The target here is a STAS domain-containing protein from Candidatus Falkowbacteria, and the binder is a nanobody of 119 residues. Everything below is an in silico prediction: a model builds the structures and rates the interfaces, and nothing has been measured. Residues are numbered sequentially along each chain shown, not by an antibody scheme.

Target sequence: MIKLSRKEIDMHSIPMEERGDIVILRLDGPLDPAHANALQHYLAILLTAGWKKVIIDMNEVSAILSYGCGTLTHLIKEAKQNGMQMKFFGFQPEPKAVLERNNIDKILPCYATEEEAIASFSS

Starting nanobody sequence: QVQLQESGGGLVQAGGSLRLSCAASGSSFIFNVMGWYRQAPGKLRELVAAIFSDGFALYADSVKGRFTISRDNAKNTVYLQMNSLKAEDTAVYYCNALLRRGGKWQAYWGQGTQVTVSS

Structure prediction before any mutation:
């Protein structure tokens, strides 16, 4: 596992936090195409650095566009293909409704809180 | 088949500059990500900078503002311009390239080049 530091990069940086062998990515704002692209970039770096446990914080995500649903589906599939467990927490009501309408709420490992998502790796 | 060759390392005084290059051979593909990692004695290998084929770049906080990553897709080459070097930048620098195929990521690593910053 390669050490990563908390950071900012160019225009679309996603804050990340290391909690032991878990990385938490904290999304902020709508899951639009620019955010989706940045998230895919972070996934590639995390995979290269050997991280196997990733949590996506959705608390500050106000909207998910139709592209965002496709992005989440592809991220989980790609993570799984590469031996990474990807979990989510903190969906707001409107984004959650979008997931339900697109039938992807049933394939996402979702939790109400950060603590519950972290604890899920210990079971 | 794919081989990464670093060059440009060496001994430099603090405050100086170096430019690292890494050329990929044995492939006609444009790598999805190219980047630089470093490892000092007794420390974990750490990300320095990465650049994606679309130009998106990431930097470690410790080098932000001092180092610049760039790539030339036509030459399959990645560069690291290292300015305002400090003793803490002393490490072996490794080139890295990633290729995504069918949702799987394949990583390639160079053998490393030594950078030594004297005070």
């Amino acid at each position: 596992m390669i050490k990563l530091s908390r950071k900012e990069i160019d225009m679309h940086s996603i804050p990340m936090e290391e909690r032991g062998d878990i990385v938490i990515l904290r999304l902020d704002g709508p899951l639009d195409p620019a955010h989706a692209n940045a998230l895919q970039h972070y996934l590639a770096i995390l995979l290269t650095a050997g991280w196997k446990k990733v949590i996506i914080d959705m608390n500050e995500v106000s909207a998910i566009l139709s592209y965002g649903c496709g992005t989440l589906t592809h991220l989980i599939k790609e993570a799984k293909q590469n031996g990474m467990q990807m979990k989510f927490f903190g969906f707001q009501p409107e984004p959650k409704a979008v997931l339900e309408r697109n039938n992807i709420d049933k394939i996402l490992p979702c939790y109400a809180t950060e603590e519950e998502a972290i604890a899920s790796f210990s079971s | 088949q794919v081989q990464l060759q670093e060059s440009g390392g060496g001994l430099v005084q603090a405050g100086g500059s170096l430019r690292l290059s890494c050329a990929a051979s044995g492939s006609s593909f444009i790598f999805n990500v190219m980047g630089w990692y470093r490892q000092a004695p007794g420390k974990l290998r750490e990300l320095v900078a990465a650049i994606f084929s679309d130009g998106f770049a990431l930097y470690a906080d410790s080098v932000k503002g001092r180092f610049t990553i760039s790539r030339d897709n036509a030459k399959n080459t990645v560069y690291l311009q290292m300015n305002s070097l400090k003793a803490e930048d002393t490490a072996v620098y490794y080139c890295n390239a990633l290729l995504r195929r069918g949702g799987k990521w394949q990583a390639y690593w160079g053998q490393g080049t030594q950078v030594t910053v004297s005070s």

In the starting model, CDR2 lies over a helical stretch of the target. Phe52 of the binder sits against the target's His41, Ala44 and Ile45, Asp54 hydrogen-bonds to His41, and Leu58 rests on Tyr42. CDR3 reaches a second helical region, where the binder's Arg100 forms a salt bridge with the target's Glu78 and Trp105 covers Ala44, Leu47 and Glu78. Framework residues such as Tyr37 and Leu47 add contacts near the target's N-terminus, at Ile2 and Leu4. Each variant is built on the working design, which changes only when a variant is predicted to be better.

The first variant combines Phe56Tyr in CDR2 with Asn96His in CDR3. Phe56 lies against the target's His41, while Asn96 only grazes Thr48. Together the substitutions are predicted to be very harmful, and the working design stays as it is. The model no longer settles on a reliable placement, so there are no new contacts to read. Tyrosine keeps the aromatic ring but adds a polar hydroxyl, and histidine is bulkier than asparagine; either could be the problem, and the pair cannot separate them.

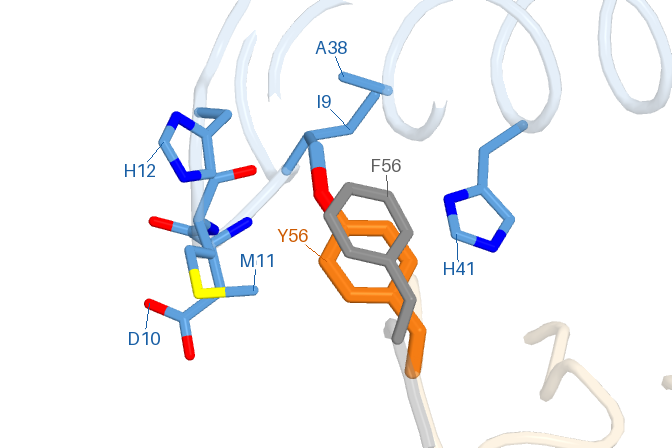
Close-up of Phe56Tyr, with the old side chain in gray, the new one in orange and target residues, including His12, Ala38 and His41, in blue. In every panel, a dashed line is a polar contact in that particular model; some don't hold up in repeat predictions, and the text doesn't count them.

Next comes Leu58Pro, a single substitution near the end of CDR2, where leucine touches the target's Tyr42. The modelled interface improves, and proline is carried forward. Pro58 now meets Met11 of the target instead. Nearby, the binder's framework shifts its contacts too: Leu44 reaches Lys3 and Leu47 reaches Ile9, although Glu46 ends up near the like-charged Glu8. The extra nonpolar contact may contribute, but the contacts don't settle why proline scores better than leucine.

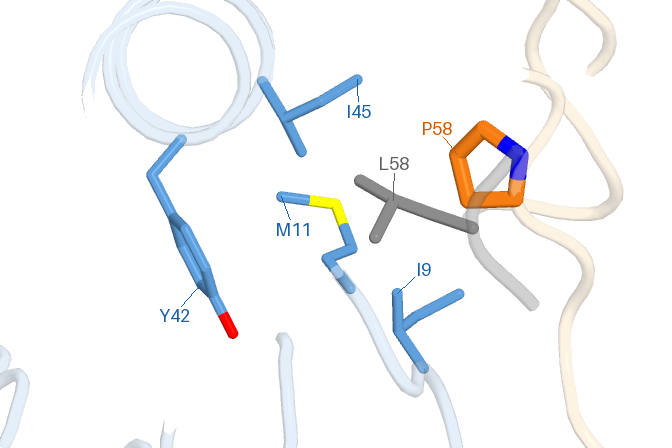
Close-up of Leu58Pro, with the target's Ile9, Met11, Tyr42 and Ile45.

Another variant pairs Ala50Asn in CDR2 with Trp105Asp in CDR3. Ala50 makes only slight contact with the target's Ile45. Trp105 does much more: it covers Ala44, Leu47, Glu78 and Asn82, hydrogen-bonds to Glu78, and its backbone hydrogen-bonds to Asn82. The modelled interface deteriorates severely, and both substitutions are dropped. No dependable pose remains. A likely contributor is the swap of a broad aromatic side chain for a small charged one beside the nonpolar Ala44 and Leu47, though Ala50Asn may also play a part.

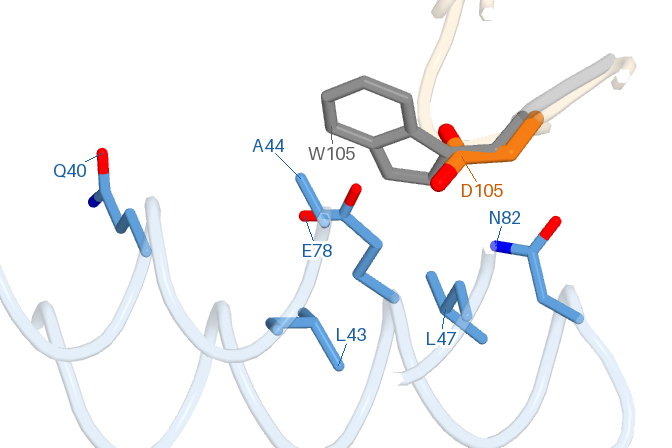
Close-up of Trp105Asp, with the target's Ala44, Leu47, Glu78 and Asn82.

Gly103Ser is tried alone, in CDR3. Glycine has no side chain to offer, but its backbone hydrogen-bonds to the target's Asn82. The substitution is predicted to be harmless, leaving the interface about as good as before, so glycine stays in the working design. Ser103 keeps the backbone bond and adds contacts with Glu78 and Gln81. Those additions seem to bring no net gain, which suggests that the backbone bond is the part that matters here.

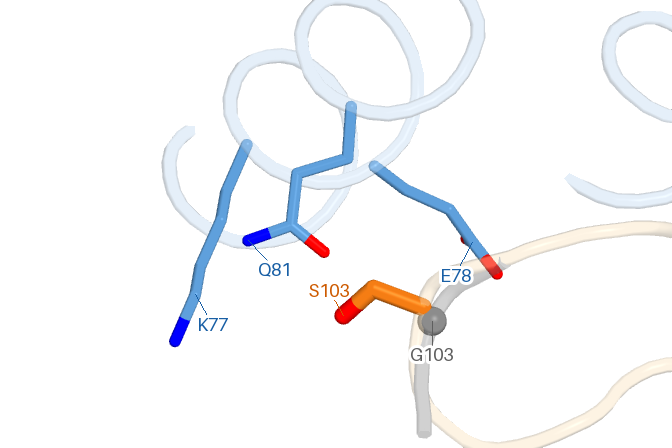
Close-up of Gly103Ser, with the target's Lys77, Glu78 and Gln81.

The same position changes again in a variant that joins Gly103Asn to Leu98Ile. In the working design, Leu98 of CDR3 sits against the target's Ala44 and Thr48, and Gly103 holds its backbone bond to Asn82. This pair is predicted to be very harmful, and neither substitution is kept. Asn103 retains the backbone bond and touches Glu78, but Ile98 reaches only Thr48, and the binder's Phe52 also loses Ala44. The thinner nonpolar contact around Ala44 may be part of the cause, but the larger side chain at 103 cannot be cleared.

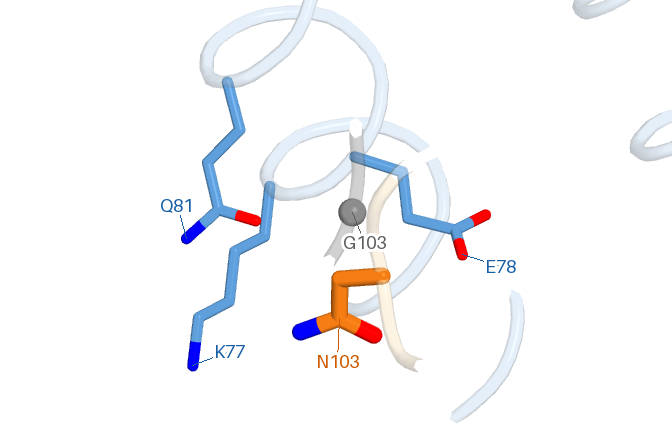
Close-up of Gly103Asn, with the target's Lys77, Glu78 and Gln81.

Pro58Phe returns to the end of CDR2, replacing the proline that touches the target's Met11. The modelled interface deteriorates, and proline remains. Phe58 does find partners, Tyr42 and Ile45, but the framework contacts from Leu44 to Lys3 and from Leu47 to Ile9 disappear, along with the close approach of Glu46 to Glu8. Phenylalanine is much larger than proline, so its bulk may cost more in the surroundings than its own contacts return.

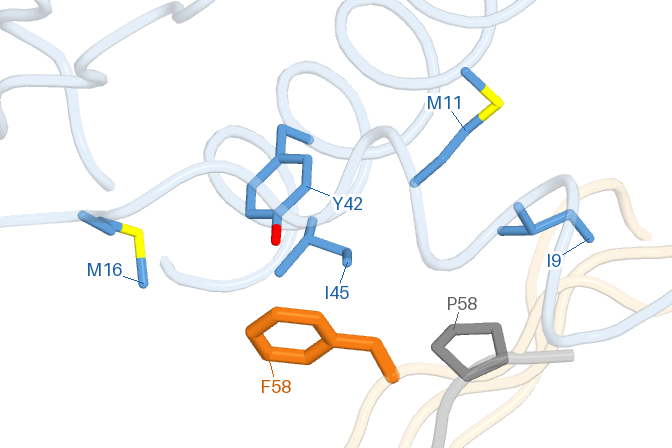
Close-up of Pro58Phe, with the target's Met11, Tyr42 and Ile45.

In CDR3, Leu98Trp is combined with Lys104His. Leu98 sits against the target's Ala44 and Thr48, and Lys104 lies along Gln81. The two together are predicted to be very harmful, so the working design is unchanged. The model cannot place this variant with confidence. Tryptophan is far larger than leucine and may not fit beside Ala44 and Thr48, but the histidine was not tested separately.

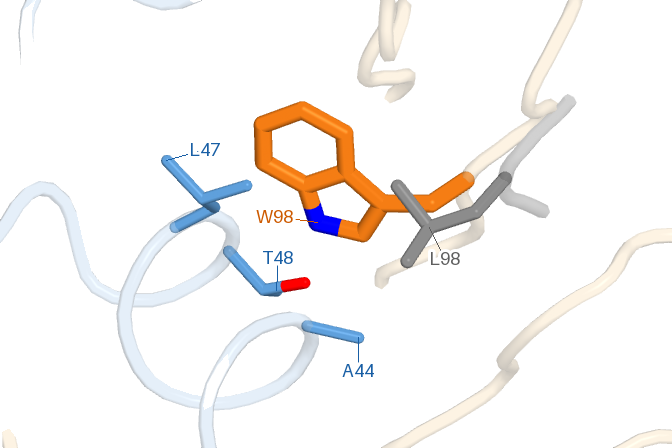
Close-up of Leu98Trp, with the target's Ala44, Leu47 and Thr48.

Phe56Lys and Gly102Val come as another pair. Phe56 now touches the target's Met11, His12 and His41, while Gly102 has only marginal contact with Gln81. The modelled interface deteriorates severely, and both original residues stay. Lys56 keeps His41 but loses Met11 and His12, and Val102 does no more than glycine did. Elsewhere, Phe52 trades Ala44 for Met11, and Asp61 of the binder loses its contacts with Lys7 and Glu8. Replacing an aromatic ring with a flexible, charged chain probably weakens this patch, though valine may add to the damage.

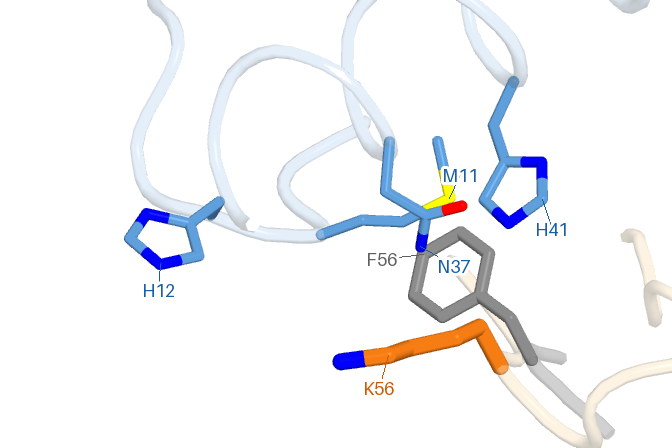
Close-up of Phe56Lys, with the target's Met11, His12, Asn37 and His41.

The next variant carries Asp54Ser in CDR2 and Trp105Arg in CDR3. Asp54 hydrogen-bonds to the target's His41, and Trp105 has its broad contact with Ala44, Leu47, Glu78 and Asn82, as well as its hydrogen bonds. This pair, too, is predicted to be very harmful, and it is set aside. No trustworthy pose emerges. Arginine's charge is opposite to that of Glu78, yet that does not rescue the variant; losing the aromatic surface over Ala44 and Leu47 may matter more, with Asp54Ser a possible contributor.

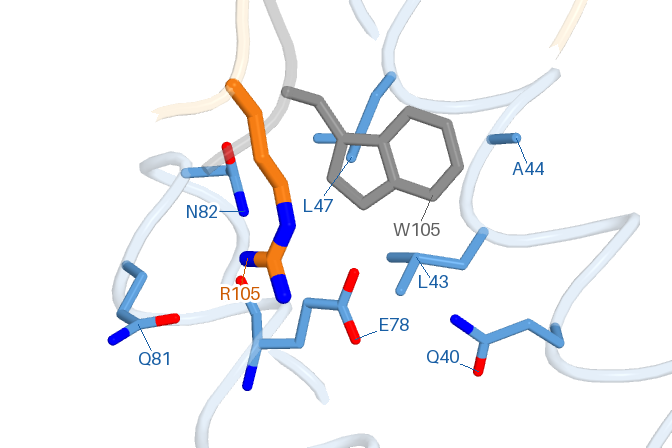
Close-up of Trp105Arg laid onto the earlier design's pose, with the target's Ala44, Leu47, Glu78 and Asn82.

Asp54 changes again in Asp54Tyr, this time alongside Asn96Tyr. The aspartate still hydrogen-bonds to the target's His41, and Asn96 still has only a light touch on Thr48. The modelled interface deteriorates severely, so aspartate and asparagine both remain. Again the model offers no pose worth reading. Two small polar residues have become large aromatic ones, and crowding at either site could explain the result.

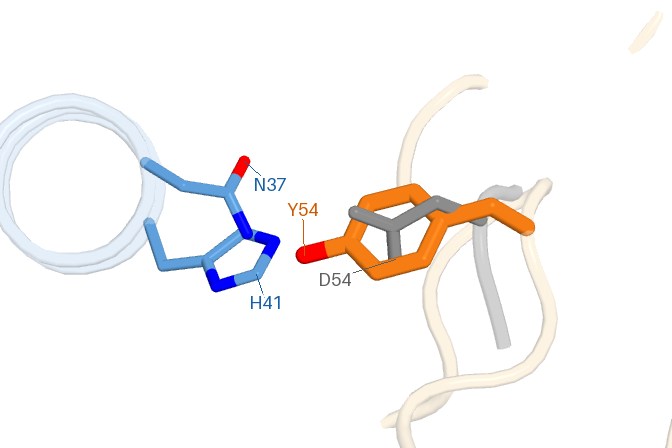
Close-up of Asp54Tyr laid onto the earlier design's pose, with the target's Asn37 and His41.

Arg100Tyr and Gly102Ser alter CDR3 together. Arg100 hydrogen-bonds to the target's His74 and forms a salt bridge with Glu78; Gly102 is only marginally in contact with Gln81. The pair is predicted to be very harmful, and neither substitution is adopted. Tyr100 still lies against Glu78, but the salt bridge and the bond to His74 are gone, and the binder's Lys104 loses Gln81. Tyrosine has no positive charge to pair with Glu78, which probably hurts, although Gly102Ser may share the blame.

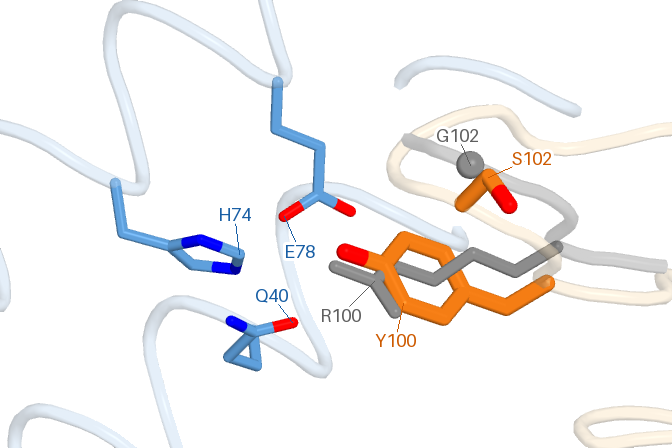
Close-up of Arg100Tyr and Gly102Ser, with the target's Gln40, His74 and Glu78.

Ser53Val in CDR2 is joined with Lys104Ile in CDR3. Ser53 has no consistent contact with the target, and Lys104 lies along Gln81. As a pair they are predicted to be harmless, with no meaningful change in the interface, and the working design keeps serine and lysine. Val53 still finds no regular partner, Ile104 still covers Gln81, and Asp61 loses its contact with Lys7. The lysine's charge therefore seems to matter little here.

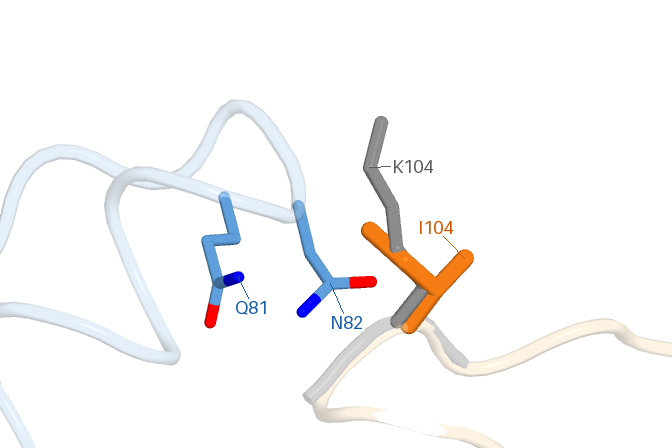
Close-up of Lys104Ile, with the target's Gln81 and Asn82.

Leu98Ala and Trp105Tyr both make CDR3 side chains smaller. Leu98 touches the target's Ala44 and Thr48; Trp105 covers Ala44, Leu47, Glu78 and Asn82, with a hydrogen bond to Glu78 and a backbone bond to Asn82. The modelled interface improves, and both substitutions enter the working design. Ala98 keeps Thr48, while Tyr105 keeps Ala44, Leu47, Glu78 and the backbone bond, but not the bond to Glu78. New contacts appear from the binder's Val33 to Thr48, Tyr37 to Ala49 and Leu47 to Ile45. The smaller side chains may let the surrounding residues come closer, but the pair leaves the credit undivided.

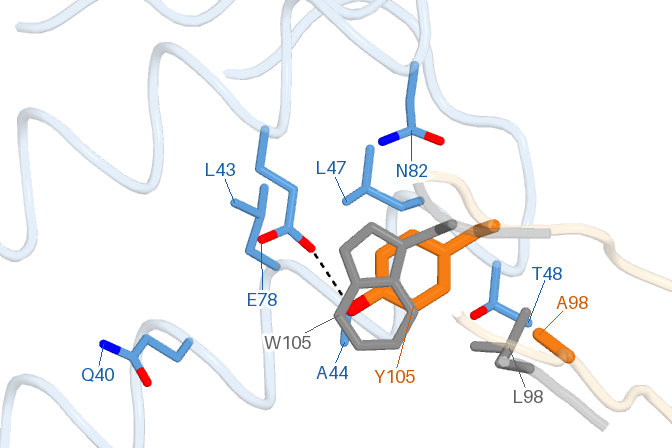
Close-up of Trp105Tyr and Leu98Ala, with the target's Ala44, Leu47, Thr48, Glu78 and Asn82.

Ala57Leu and Pro58Ile are neighbors at the end of CDR2. Ala57 has no lasting contact with the target, and Pro58 now rests on Tyr42 and Ile45. Together they are predicted to be helpful, and both are carried forward. Leu57 just reaches Ile9, while Ile58 covers His41 and Tyr42. The added nonpolar surface is a plausible reason, though the variant does not show which substitution contributes more.

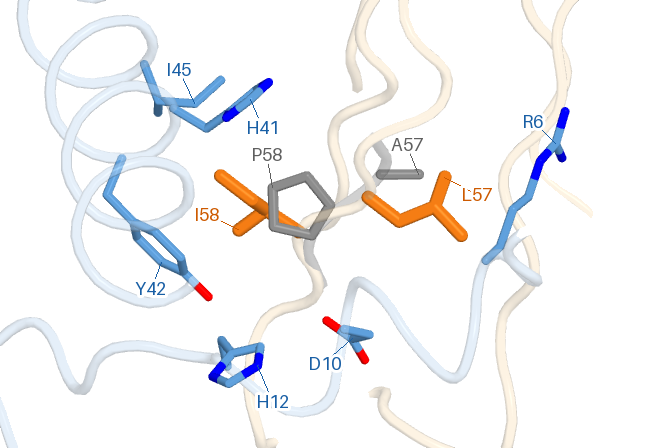
Close-up of Pro58Ile and Ala57Leu, with the target's His41, Tyr42 and Ile45.

Phe56Trp is paired with Tyr105Met. Phe56 now lies against the target's Ala38, His41 and Tyr42, and Tyr105 covers Ala44, Leu47 and Glu78 while its backbone bonds to Asn82. The modelled interface deteriorates, and the working design keeps phenylalanine and tyrosine. Trp56 gains Ile9 and His12 but loses Tyr42; Met105 keeps the backbone bond but loses Glu78. The binder's Lys64 swaps a hydrogen bond to Ser13 for a salt bridge with Asp10, and Ile58 loses His41. Tryptophan's extra bulk may disturb its neighbors, but the loss of an aromatic ring at 105 is an equally open explanation.

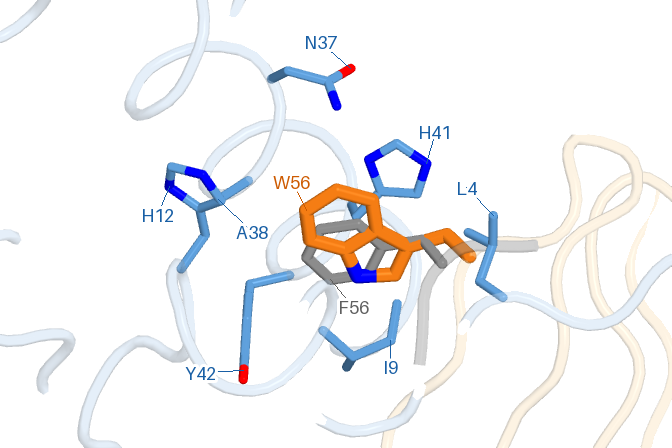
Close-up of Phe56Trp, with the target's Ile9, His12, Ala38, His41 and Tyr42.

The best design overall is therefore the one carrying Ala57Leu, Leu58Ile, Leu98Ala and Trp105Tyr relative to the start. Its interface is predicted to be far better than the starting one, and the model places it with confidence.

Final nanobody sequence: QVQLQESGGGLVQAGGSLRLSCAASGSSFIFNVMGWYRQAPGKLRELVAAIFSDGFLIYADSVKGRFTISRDNAKNTVYLQMNSLKAEDTAVYYCNAALRRGGKYQAYWGQGTQVTVSS

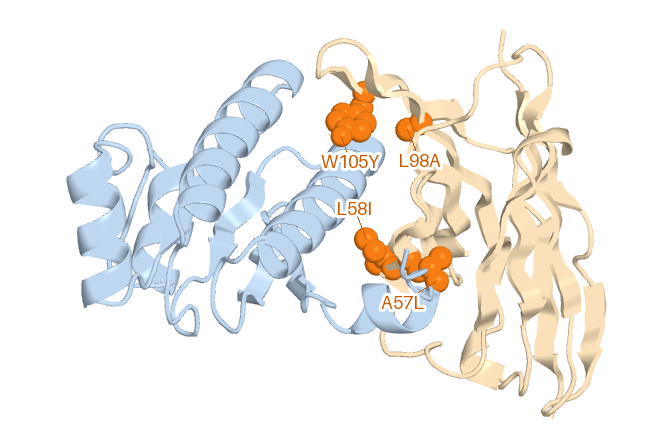
The whole final complex, with the target in pale blue, the binder in pale orange and the side chains that differ from the start as orange spheres.

The predictions favor a binder that covers the target's helical surface from Ala38 to Ala49 with well-fitted nonpolar side chains while holding on to Glu78 and Asn82 at the edge. In CDR2, Phe52 and Phe56 supply aromatic surface around His41, Ala44 and Ile45. At 56, tyrosine, lysine and tryptophan all appear in weaker variants, each with a second substitution, so phenylalanine is the safer choice rather than a proven need. Asp54 is best kept for its bond to His41, with the same reservation. Position 58 favors a compact nonpolar residue: proline is predicted to beat both leucine and phenylalanine, and isoleucine does better still when Leu57 accompanies it.

In CDR3, position 98 seems to want something small beside Thr48, and position 105 an aromatic residue over Ala44 and Leu47. Tyrosine is the favored choice there, while aspartate, arginine and methionine all occur in weaker variants. Arg100 suits the negative charge of Glu78. Gly103 contributes through its backbone, and serine is tolerated there. Position 104 appears forgiving, since isoleucine does no evident harm. The things to avoid are charged side chains over the nonpolar patch, bulky ones at 58 and 98, and the assumption that more contacts always mean a better predicted interface. Most of these lessons rest partly on paired substitutions, so single changes at 54, 56, 98 and 105 would be the most informative next tests.